Substitutions in a minibinder against a Flavobacterium outer membrane protein

The target was an outer membrane protein beta-barrel domain-containing protein from Flavobacterium.

Target sequence: MKKIYIILFLLCSLLKVNAQETGLTFGISAGINGSSLNGQNVDSLSTGGAPKSLTGQTIGITLDNKISKYFGLKHEVFYSRKLVSLQLNDTLNGDYKSKFKRQYIELFPVSPAFYYKGIQLFAGPYIGILLNASLQRKDPDGNLYTDTSLYGNGTTPSKYSQKIDAGFTAGLNYEFSNGIRLGGRYIKGFVPLIENANTKPQWKIYNESFFVTVGYTFKNP

Starting binder sequence: MNIAEIMYERYGFPPPTLDEKVEAAAEFLKERGLEVSEEEAHLYYGVFATAKKLGVPVSLEEAKEAVKFIEENPNPFQLGKSFVEAVERLKARR

The predicted pose of the binder on its target:
Amino acid sequence: MKKIYIILFLLCSLLKVNAQETGLTFGISAGINGSSLNGQNVDSLSTGGAPKSLTGQTIGITLDNKISKYFGLKHEVFYSRKLVSLQLNDTLNGDYKSKFKRQYIELFPVSPAFYYKGIQLFAGPYIGILLNASLQRKDPDGNLYTDTSLYGNGTTPSKYSQKIDAGFTAGLNYEFSNGIRLGGRYIKGFVPLIENANTKPQWKIYNESFFVTVGYTFKNP
Amino acid sequence: MNIAEIMYERYGFPPPTLDEKVEAAAEFLKERGLEVSEEEAHLYYGVFATAKKLGVPVSLEEAKEAVKFIEENPNPFQLGKSFVEAVERLKARR
């Protein structure tokens, strides 16, 4: 199979102006995130209303496949810890604050990107893989424990089965000439994380996130 | 200090984890001919522990009824309220 982009790649590699700005580059990123749960009856997850966003963490790698001076494709994988706070009730121990923690591998398999004077504007599909979810609870004796049963551990049925999220991302980076990169990204999931169709309350609840990152792009030798 | 903290400090034993309490409930049920999932065993533990705290004696048959009520009315984020509601329903029928 002959592909016209092989010819275009060879031509781009011969262009003196674009030779150092085309090809593959690798980068790493780390930062913080904020996540929100939104959807039908989200207020009923917590006795104090909808869960509130807490600061989470993210770290990942970026592969930039620059096709020309201005255009390329980003391929990215992030590990993210996303937190919200909520108020739980055990009337034997009263109301207490809890954290709902989720850990994801987040894939951005192909993001068309525009490059201009250090600015990178990108958007593309998002796939999230839930590694685990945990909820801090108190048992009836008042002891703290971590409840991981919401999505199971792979050997028992769970209350929820939605371990794969899908949606879109959009964001921008600024990359300094020394390779340091500052970035912001929005992520919207379209697969319900929490869904109860035949009970009250009915839930259909989705995840959305914002990342703020600092990264570094490695120069090719 | 709660009772589990007192037991740890006085006797040097760590308090049982939730997993250990759920496993004990599953074993108790198995001895009485009832095999349940780990998730259901957690619900039985919660019902028994809540009933004890509320001073409501609960038979195995009443515990089955309470767990069925929780399963039919799921609120897995507010699980403590579910336990109290289920036990109070049993109390109200007496």

Every structure and effect described here came from a computational prediction, and none was measured.

1. Q78E+K81L left predicted binding essentially unchanged. In a binder loop, Gln78 had hydrogen-bonded to the backbone of target Leu45 and Asn89; Glu78 kept the Asn89 bond and exchanged the other for bonds to Thr47. Nearby, Leu81 lay against target Asp90, whereas Lys81 had met Asn89. These looked like roughly even trades, and the starting design remained the parent sequence.

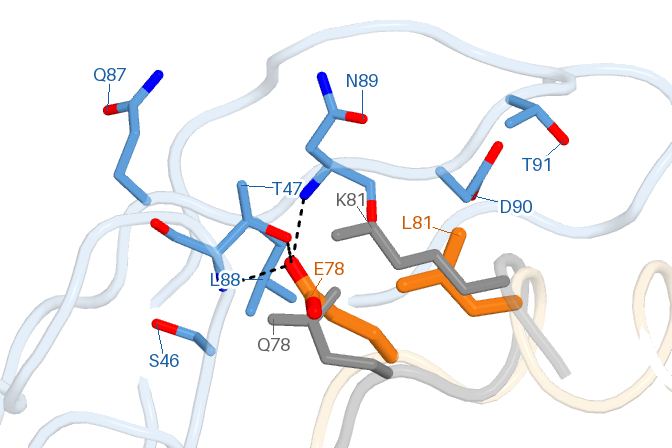
Q78E+K81L near target Thr47, Leu88, Asn89 and Asp90, with old side chains in gray, new ones in orange and target residues in blue. Here and below, any dashes link polar atoms that lie close in one sampled model; a bond that most other predictions lack is treated as absent in the text.

2. N2Y+K21R+Y45F+P76Q was disfavored by the calculation. The variant could not be placed reliably on the target, so its contacts were unknown. In the parent sequence, Lys21 had formed salt bridges with target Asp139 and Asp141, and Pro76 had rested against target Leu150, Tyr160 and Trp203. Disturbing either site might have mattered, but the four substitutions could not be separated.

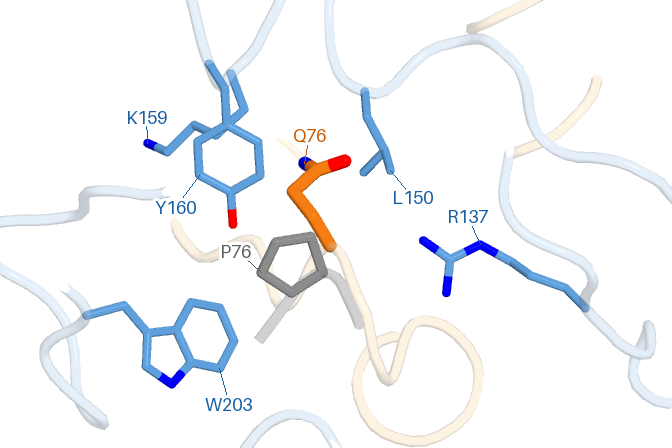
P76Q with target Arg137, Leu150, Tyr160 and Trp203.

3. K53A+L54Y+Q78M+L79D was predicted to bind more weakly, and it too lacked a trustworthy bound arrangement. Alanine could not reproduce the salt bridge from Lys53 to target Asp141, nor methionine the side-chain hydrogen bonding of Gln78. Leu54 and Leu79, which had touched target Leu92 and Arg137 respectively, were replaced as well. Any of these changes could have contributed.

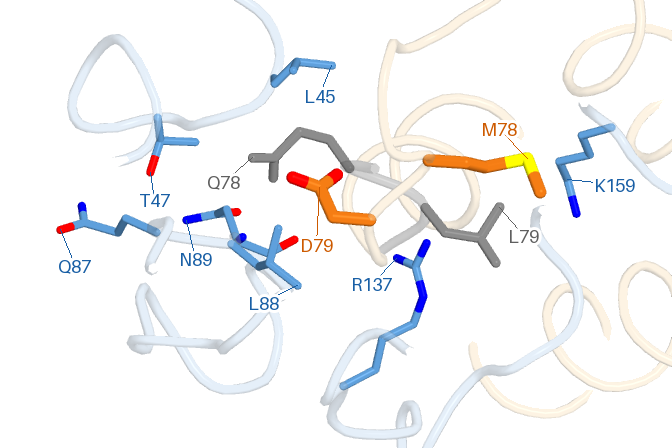
Q78M+L79D, overlaid on the earlier design's pose, with target Leu45, Leu88, Asn89 and Arg137.

4. L18F came out ahead in the prediction and became the parent sequence. This position in the binder's second helix contacted target Tyr145 both before and after, and a flat aromatic ring plausibly matched the tyrosine better than leucine had. The neighboring binder helix also gained contacts: Glu39 reached target Leu150, while His42 met Asp147 and hydrogen-bonded to Ser149.

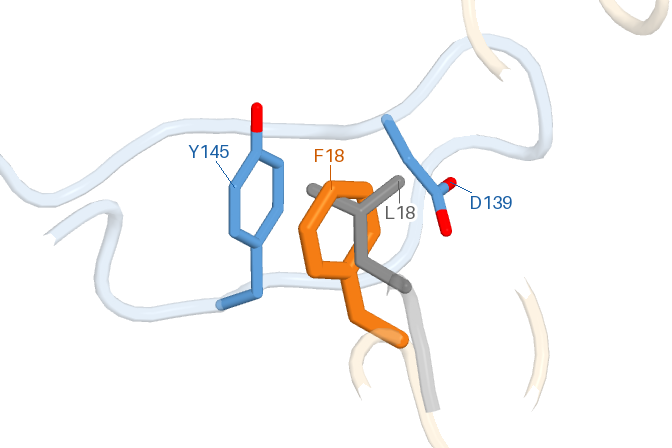
L18F with target Asp139 and Tyr145.

5. F77Y+Q78L was expected to be a much weaker binder, and no dependable pose emerged. Binder Phe77 had occupied a hydrophobic pocket formed by target Leu45, Leu86, Phe100, Leu135 and Ile194, whereas Gln78 only grazed the target in this parent sequence. Burying a tyrosine hydroxyl among nonpolar groups is often costly, which made F77Y a plausible cause, although it was not tested alone.

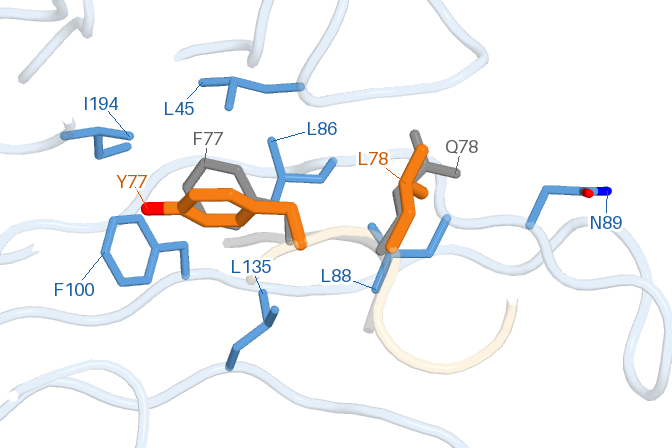
F77Y+Q78L with target Leu45, Leu86, Phe100, Leu135 and Ile194.

6. With P76L, predicted binding stayed about the same, and the parent sequence was kept. Leu76 preserved the backbone hydrogen bond to target Arg137 and the contact with Ile194. It lost a backbone bond to Tyr151 and leaned on Leu150 in place of Trp203. The rigid proline ring therefore seemed dispensable at this loop position, at least when another nonpolar residue replaced it.

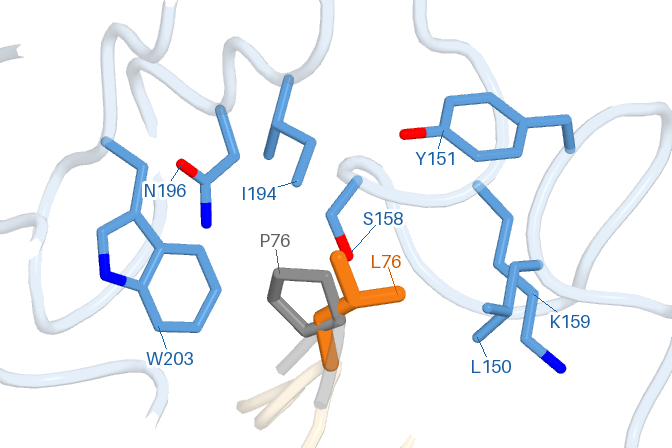
P76L with target Leu150, Tyr151, Ile194 and Trp203.

7. Y45W+N75M was strongly favored by the calculation and was carried forward. In the binder's third helix, Tyr45 had hydrogen-bonded to target Asp141; the broader ring of Trp45 lay against Asp139 instead. Met75 only brushed target Trp203, which Asn75 had contacted more firmly. Elsewhere, binder Phe18 extended its reach to target Thr146 and Asp147, and binder Pro15 met Asn143, though some contacts with Leu150 disappeared. Better seating along this stretch of the target may have explained the gain, but neither substitution could be credited alone.

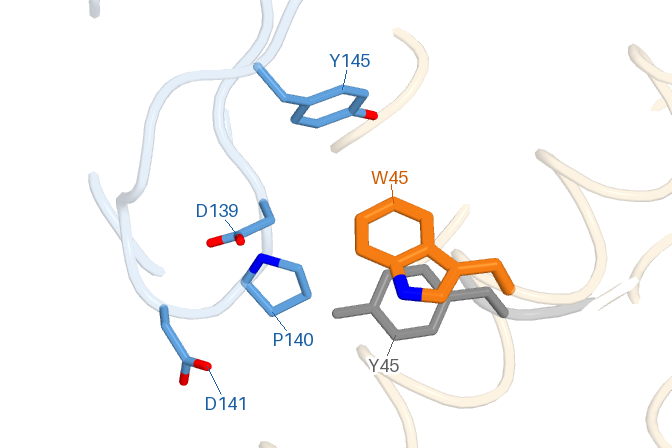
Y45W with target Asp139, Pro140, Asp141 and Tyr145.

8. Predicted binding was reduced by E38D+E39D+L54A+F77L. Three of the shortened side chains gave up interactions. Asp38 lost the hydrogen bond that Glu38 had made to target Asn153, Ala54 no longer reached target Leu92, and Leu77 stayed in the hydrophobic pocket but lost touch with Phe100 and Leu150. The combined loss of contact probably accounted for the decline.

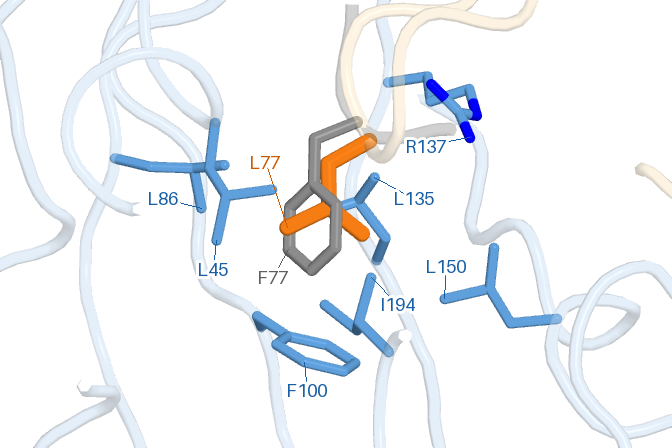
F77L with target Leu45, Leu86, Phe100, Leu135, Leu150 and Ile194.

9. E39H+I70L came out level with the parent sequence in the prediction and was not retained. Binder position 39 only skimmed target Ser149 and Ser158 as either glutamate or histidine, and position 70 made no lasting contact in either form. Such peripheral sites apparently had little influence, and even the accompanying loss of the bond from binder Glu38 to target Asn153 was tolerated.

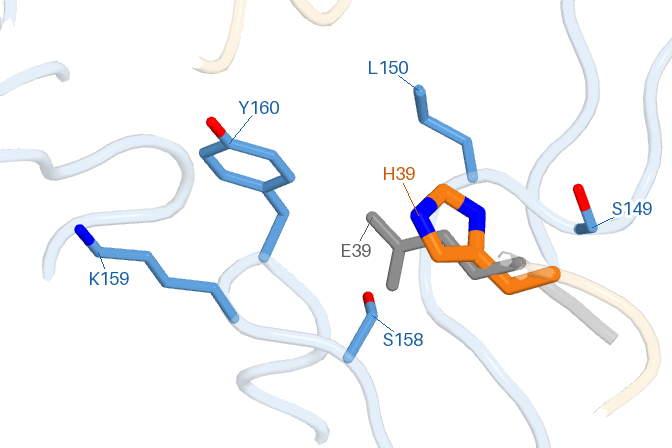
E39H with target Ser149, Ser158 and Lys159.

10. P15T+A49V fell far behind in the prediction. Thr15 kept only a faint contact with target Asn143, while Val49 still met target Pro140, as Ala49 had. Binder Phe18 also lost its contact with Thr146. These modest changes did not readily explain so large a drop. Proline may have held the binder loop in shape, or the branched valine may have fitted poorly in its helix against Pro140.

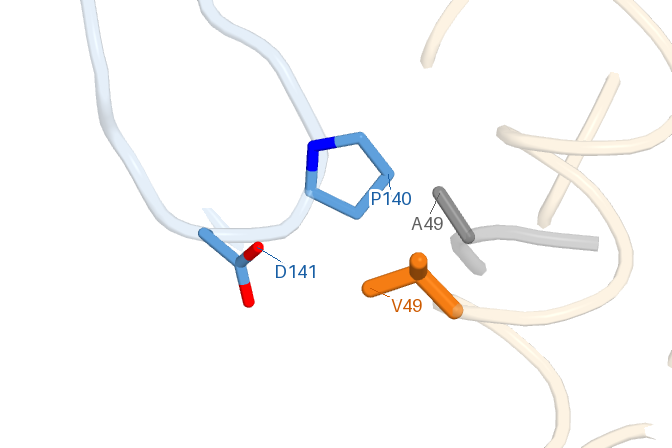
A49V with target Pro140 and Asp141.

11. D19E+E39D+P74Y+V84A was predicted to bind more tightly and became the new parent sequence. Pro74 had touched target Thr199, whereas Tyr74 rested against target Tyr160, an aromatic partner. Ala84 met target Thr91 where Val84 had met Leu92, and positions 19 and 39 stayed on the margins. Binder Met75 now engaged Thr199 and Trp203, and Phe77 added Leu88 while losing its backbone bond to Arg137. A better-fitting binder loop was a reasonable inference, although all four substitutions shared the result.

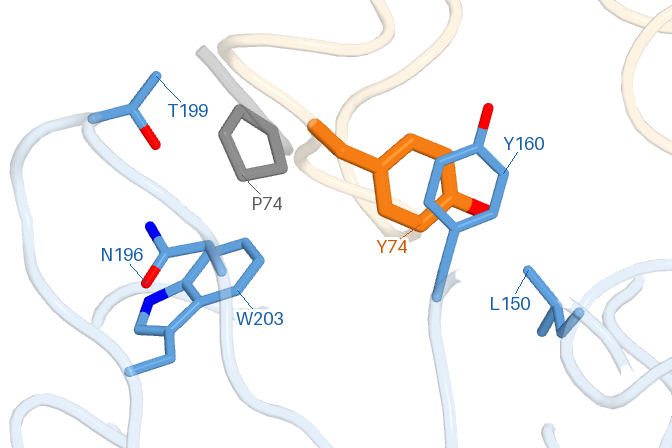
P74Y with target Tyr160, Thr199 and Trp203.

12. P15E+F18I sharply reduced predicted binding. Position 15 had no persistent target contact before or after. Phe18, however, had spanned target Tyr145, Thr146, Asp147 and Ser149, and Ile18 reached only Tyr145. Binder Lys21 also lost contact with that tyrosine, so suspicion fell mainly on the missing ring.

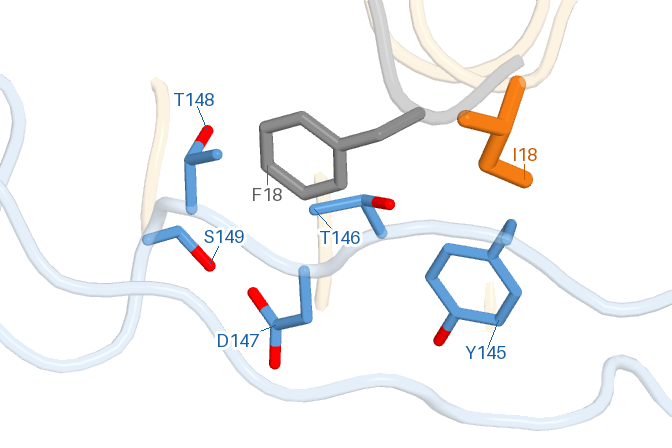
P15E+F18I, centered on F18I, with target Tyr145, Thr146, Asp147 and Ser149.

13. F18L+E40H+Y74L+F77L was predicted to bind far more weakly. Three aromatic side chains became leucines together: Leu18 retained only target Tyr145, Leu74 lost Tyr160, and Leu77 lost Leu45, Leu88 and Phe100. His40, like Glu40, stayed clear of the target. The binder shifted, and the salt bridge from its Lys53 to target Asp141 broke. Hydrophobicity alone seemed insufficient to replace the size and shape of these rings.

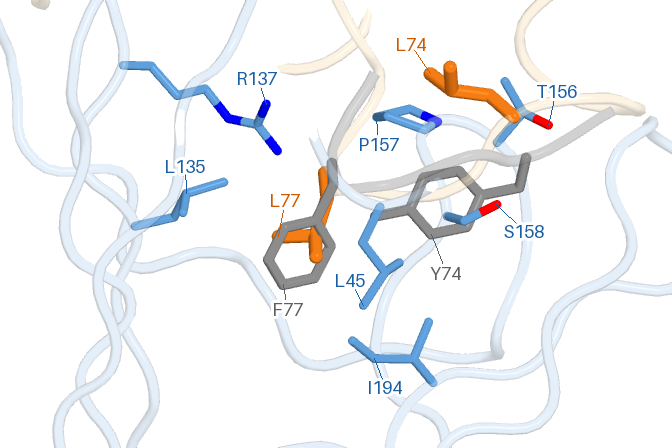
F77L and Y74L with target Leu45, Leu135, Arg137 and Ile194.

14. F18I alone was heavily disfavored by the calculation. Ile18 again touched target Tyr145 but none of Thr146, Asp147 or Ser149. Binder Lys21 lost Tyr145, and the more distant Phe77 lost target Leu88. This single substitution was thus enough to cause a large predicted loss, consistent with the phenylalanine ring anchoring the second helix on the target.

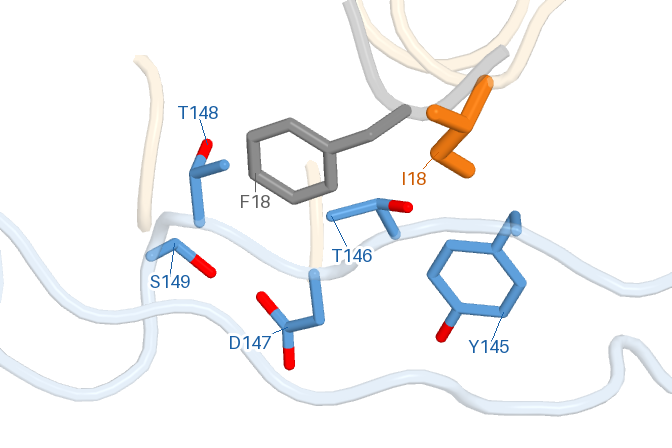
F18I with target Tyr145, Thr146, Asp147 and Ser149.

15. F18I+F83W was expected to be a far weaker binder than the parent sequence. Ile18 was once more confined to target Tyr145. In the binder's last helix, Phe83 had made no stable target contact, and the larger Trp83 came only into glancing contact with Tyr145. Aromatic bulk added there did not make up for the ring removed from position 18.

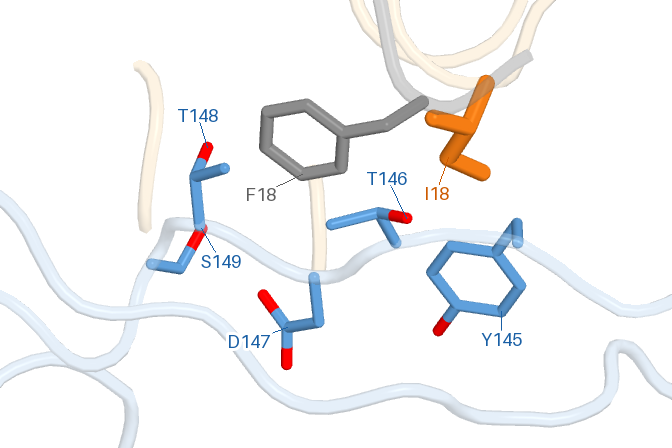
F18I in the F18I+F83W variant, with target Tyr145, Thr146, Asp147 and Ser149.

16. For L54F+G80I, predicted binding was greatly reduced. Phe54 kept the contact that Leu54 had made with target Leu92. Gly80 had just skirted target Asp90 and Thr91, while Ile80 pressed against Asp90 and Lys138, and binder Met75 lost Thr199. The added contacts did not explain the decline. Crowding by either larger residue, or nonpolar bulk beside charged groups, may have been responsible.

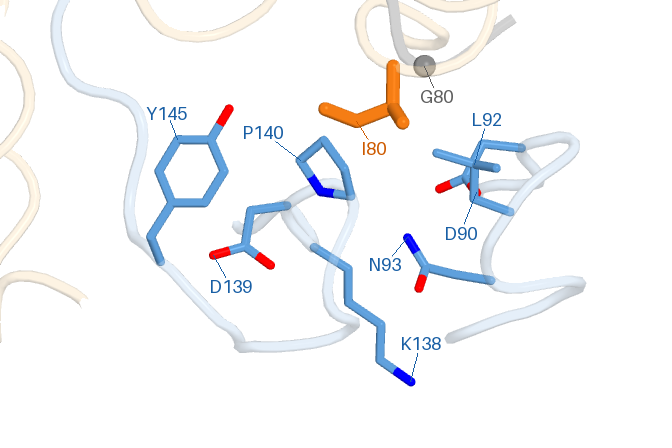
G80I with target Asp90, Leu92 and Lys138.

17. F13R+T50M came out far behind in the prediction. Arg13 lost the slight contact that Phe13 had made with target Asp141, despite its complementary charge. Met50 fitted more closely against target Leu92 and Pro140 than Thr50 had, but binder Phe77 lost Leu88 and Ala84 lost Thr91. The contacts left the cause uncertain; methionine may have wedged the surfaces apart, or arginine may have unsettled the binder's own fold.

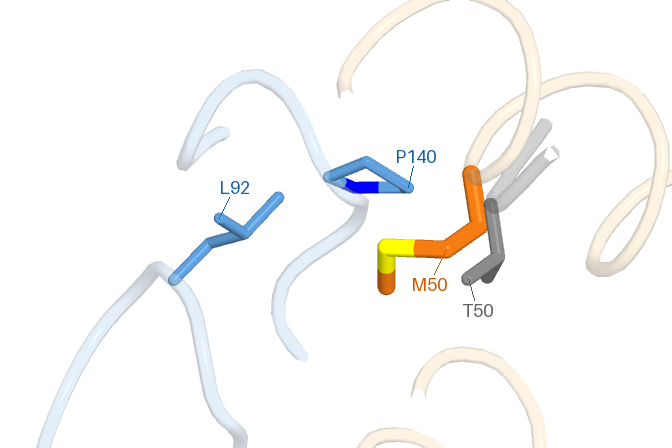
T50M with target Leu92 and Pro140.

18. L79H was predicted to bind much more weakly. At the start of the binder's last helix, His79 still contacted target Arg137, as Leu79 had, but the binder moved on the target. Phe18 lost target Asp147 and Ser149, and Lys21 lost Tyr145 while gaining a salt bridge to Asp141. Leucine probably suited the hydrocarbon stem of the arginine better than a rigid, polar ring did.

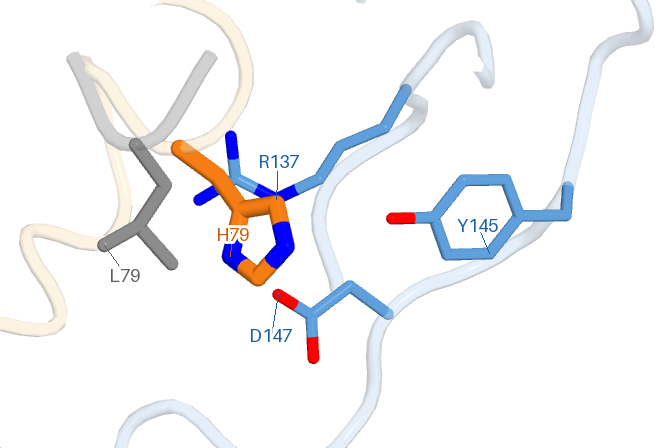
L79H with target Arg137, Tyr145 and Asp147.

The best design was variant 11, which carried L18F+D19E+E39D+Y45W+P74Y+N75M+V84A relative to the start. It was predicted to bind far more tightly than the starting design, and its interface was modelled with confidence.

Final binder sequence: MNIAEIMYERYGFPPPTFEEKVEAAAEFLKERGLEVSEDEAHLYWGVFATAKKLGVPVSLEEAKEAVKFIEENYMPFQLGKSFAEAVERLKARR

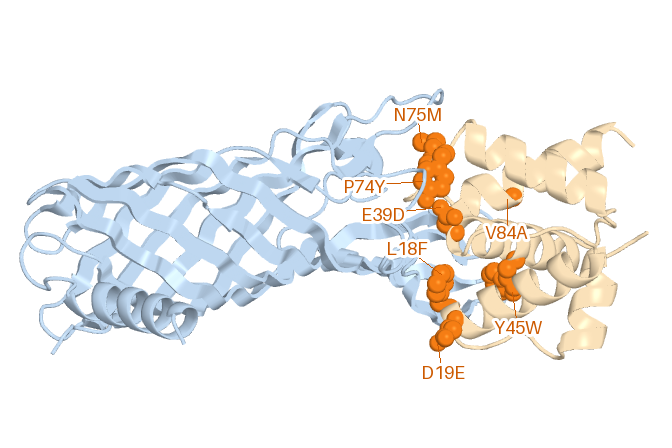
The final complex, with the target in pale blue, the binder in pale orange and side chains that differ from the start as orange spheres.

For this target, the predictions favored two aromatic anchors on the binder. Phe18 covered target Tyr145 through Ser149, and both leucine and isoleucine fared worse there. Phe77 filled the pocket of target Leu45, Leu86, Leu88, Phe100, Leu135 and Ile194. Every variant replacing it came out behind, though each carried other substitutions. Leucine at binder position 79, against target Arg137, was strongly preferred to histidine.

Around these anchors, the favored combinations placed Trp45 against target Asp139 and Pro140, Tyr74 against Tyr160, and Met75 against Thr199 and Trp203. Binder Lys21 and Lys53 supplied positive charge for target Asp139 and Asp141, Leu54 covered Leu92, and His42 hydrogen-bonded to Tyr145. The binder loop added hydrogen bonds from the Pro76 backbone to target Arg137 and from Gln78 to the backbone of Ser44 and Leu45. Binder positions 39, 70, 76, 78 and 81 tolerated some variation.

The predictions argued against shrinking the aromatic anchors or placing polar groups at positions 77 and 79. More tentatively, since these changes came in pairs, they also disfavored extra bulk at positions 49, 50, 54 and 80, where touching more of the target brought no predicted advantage.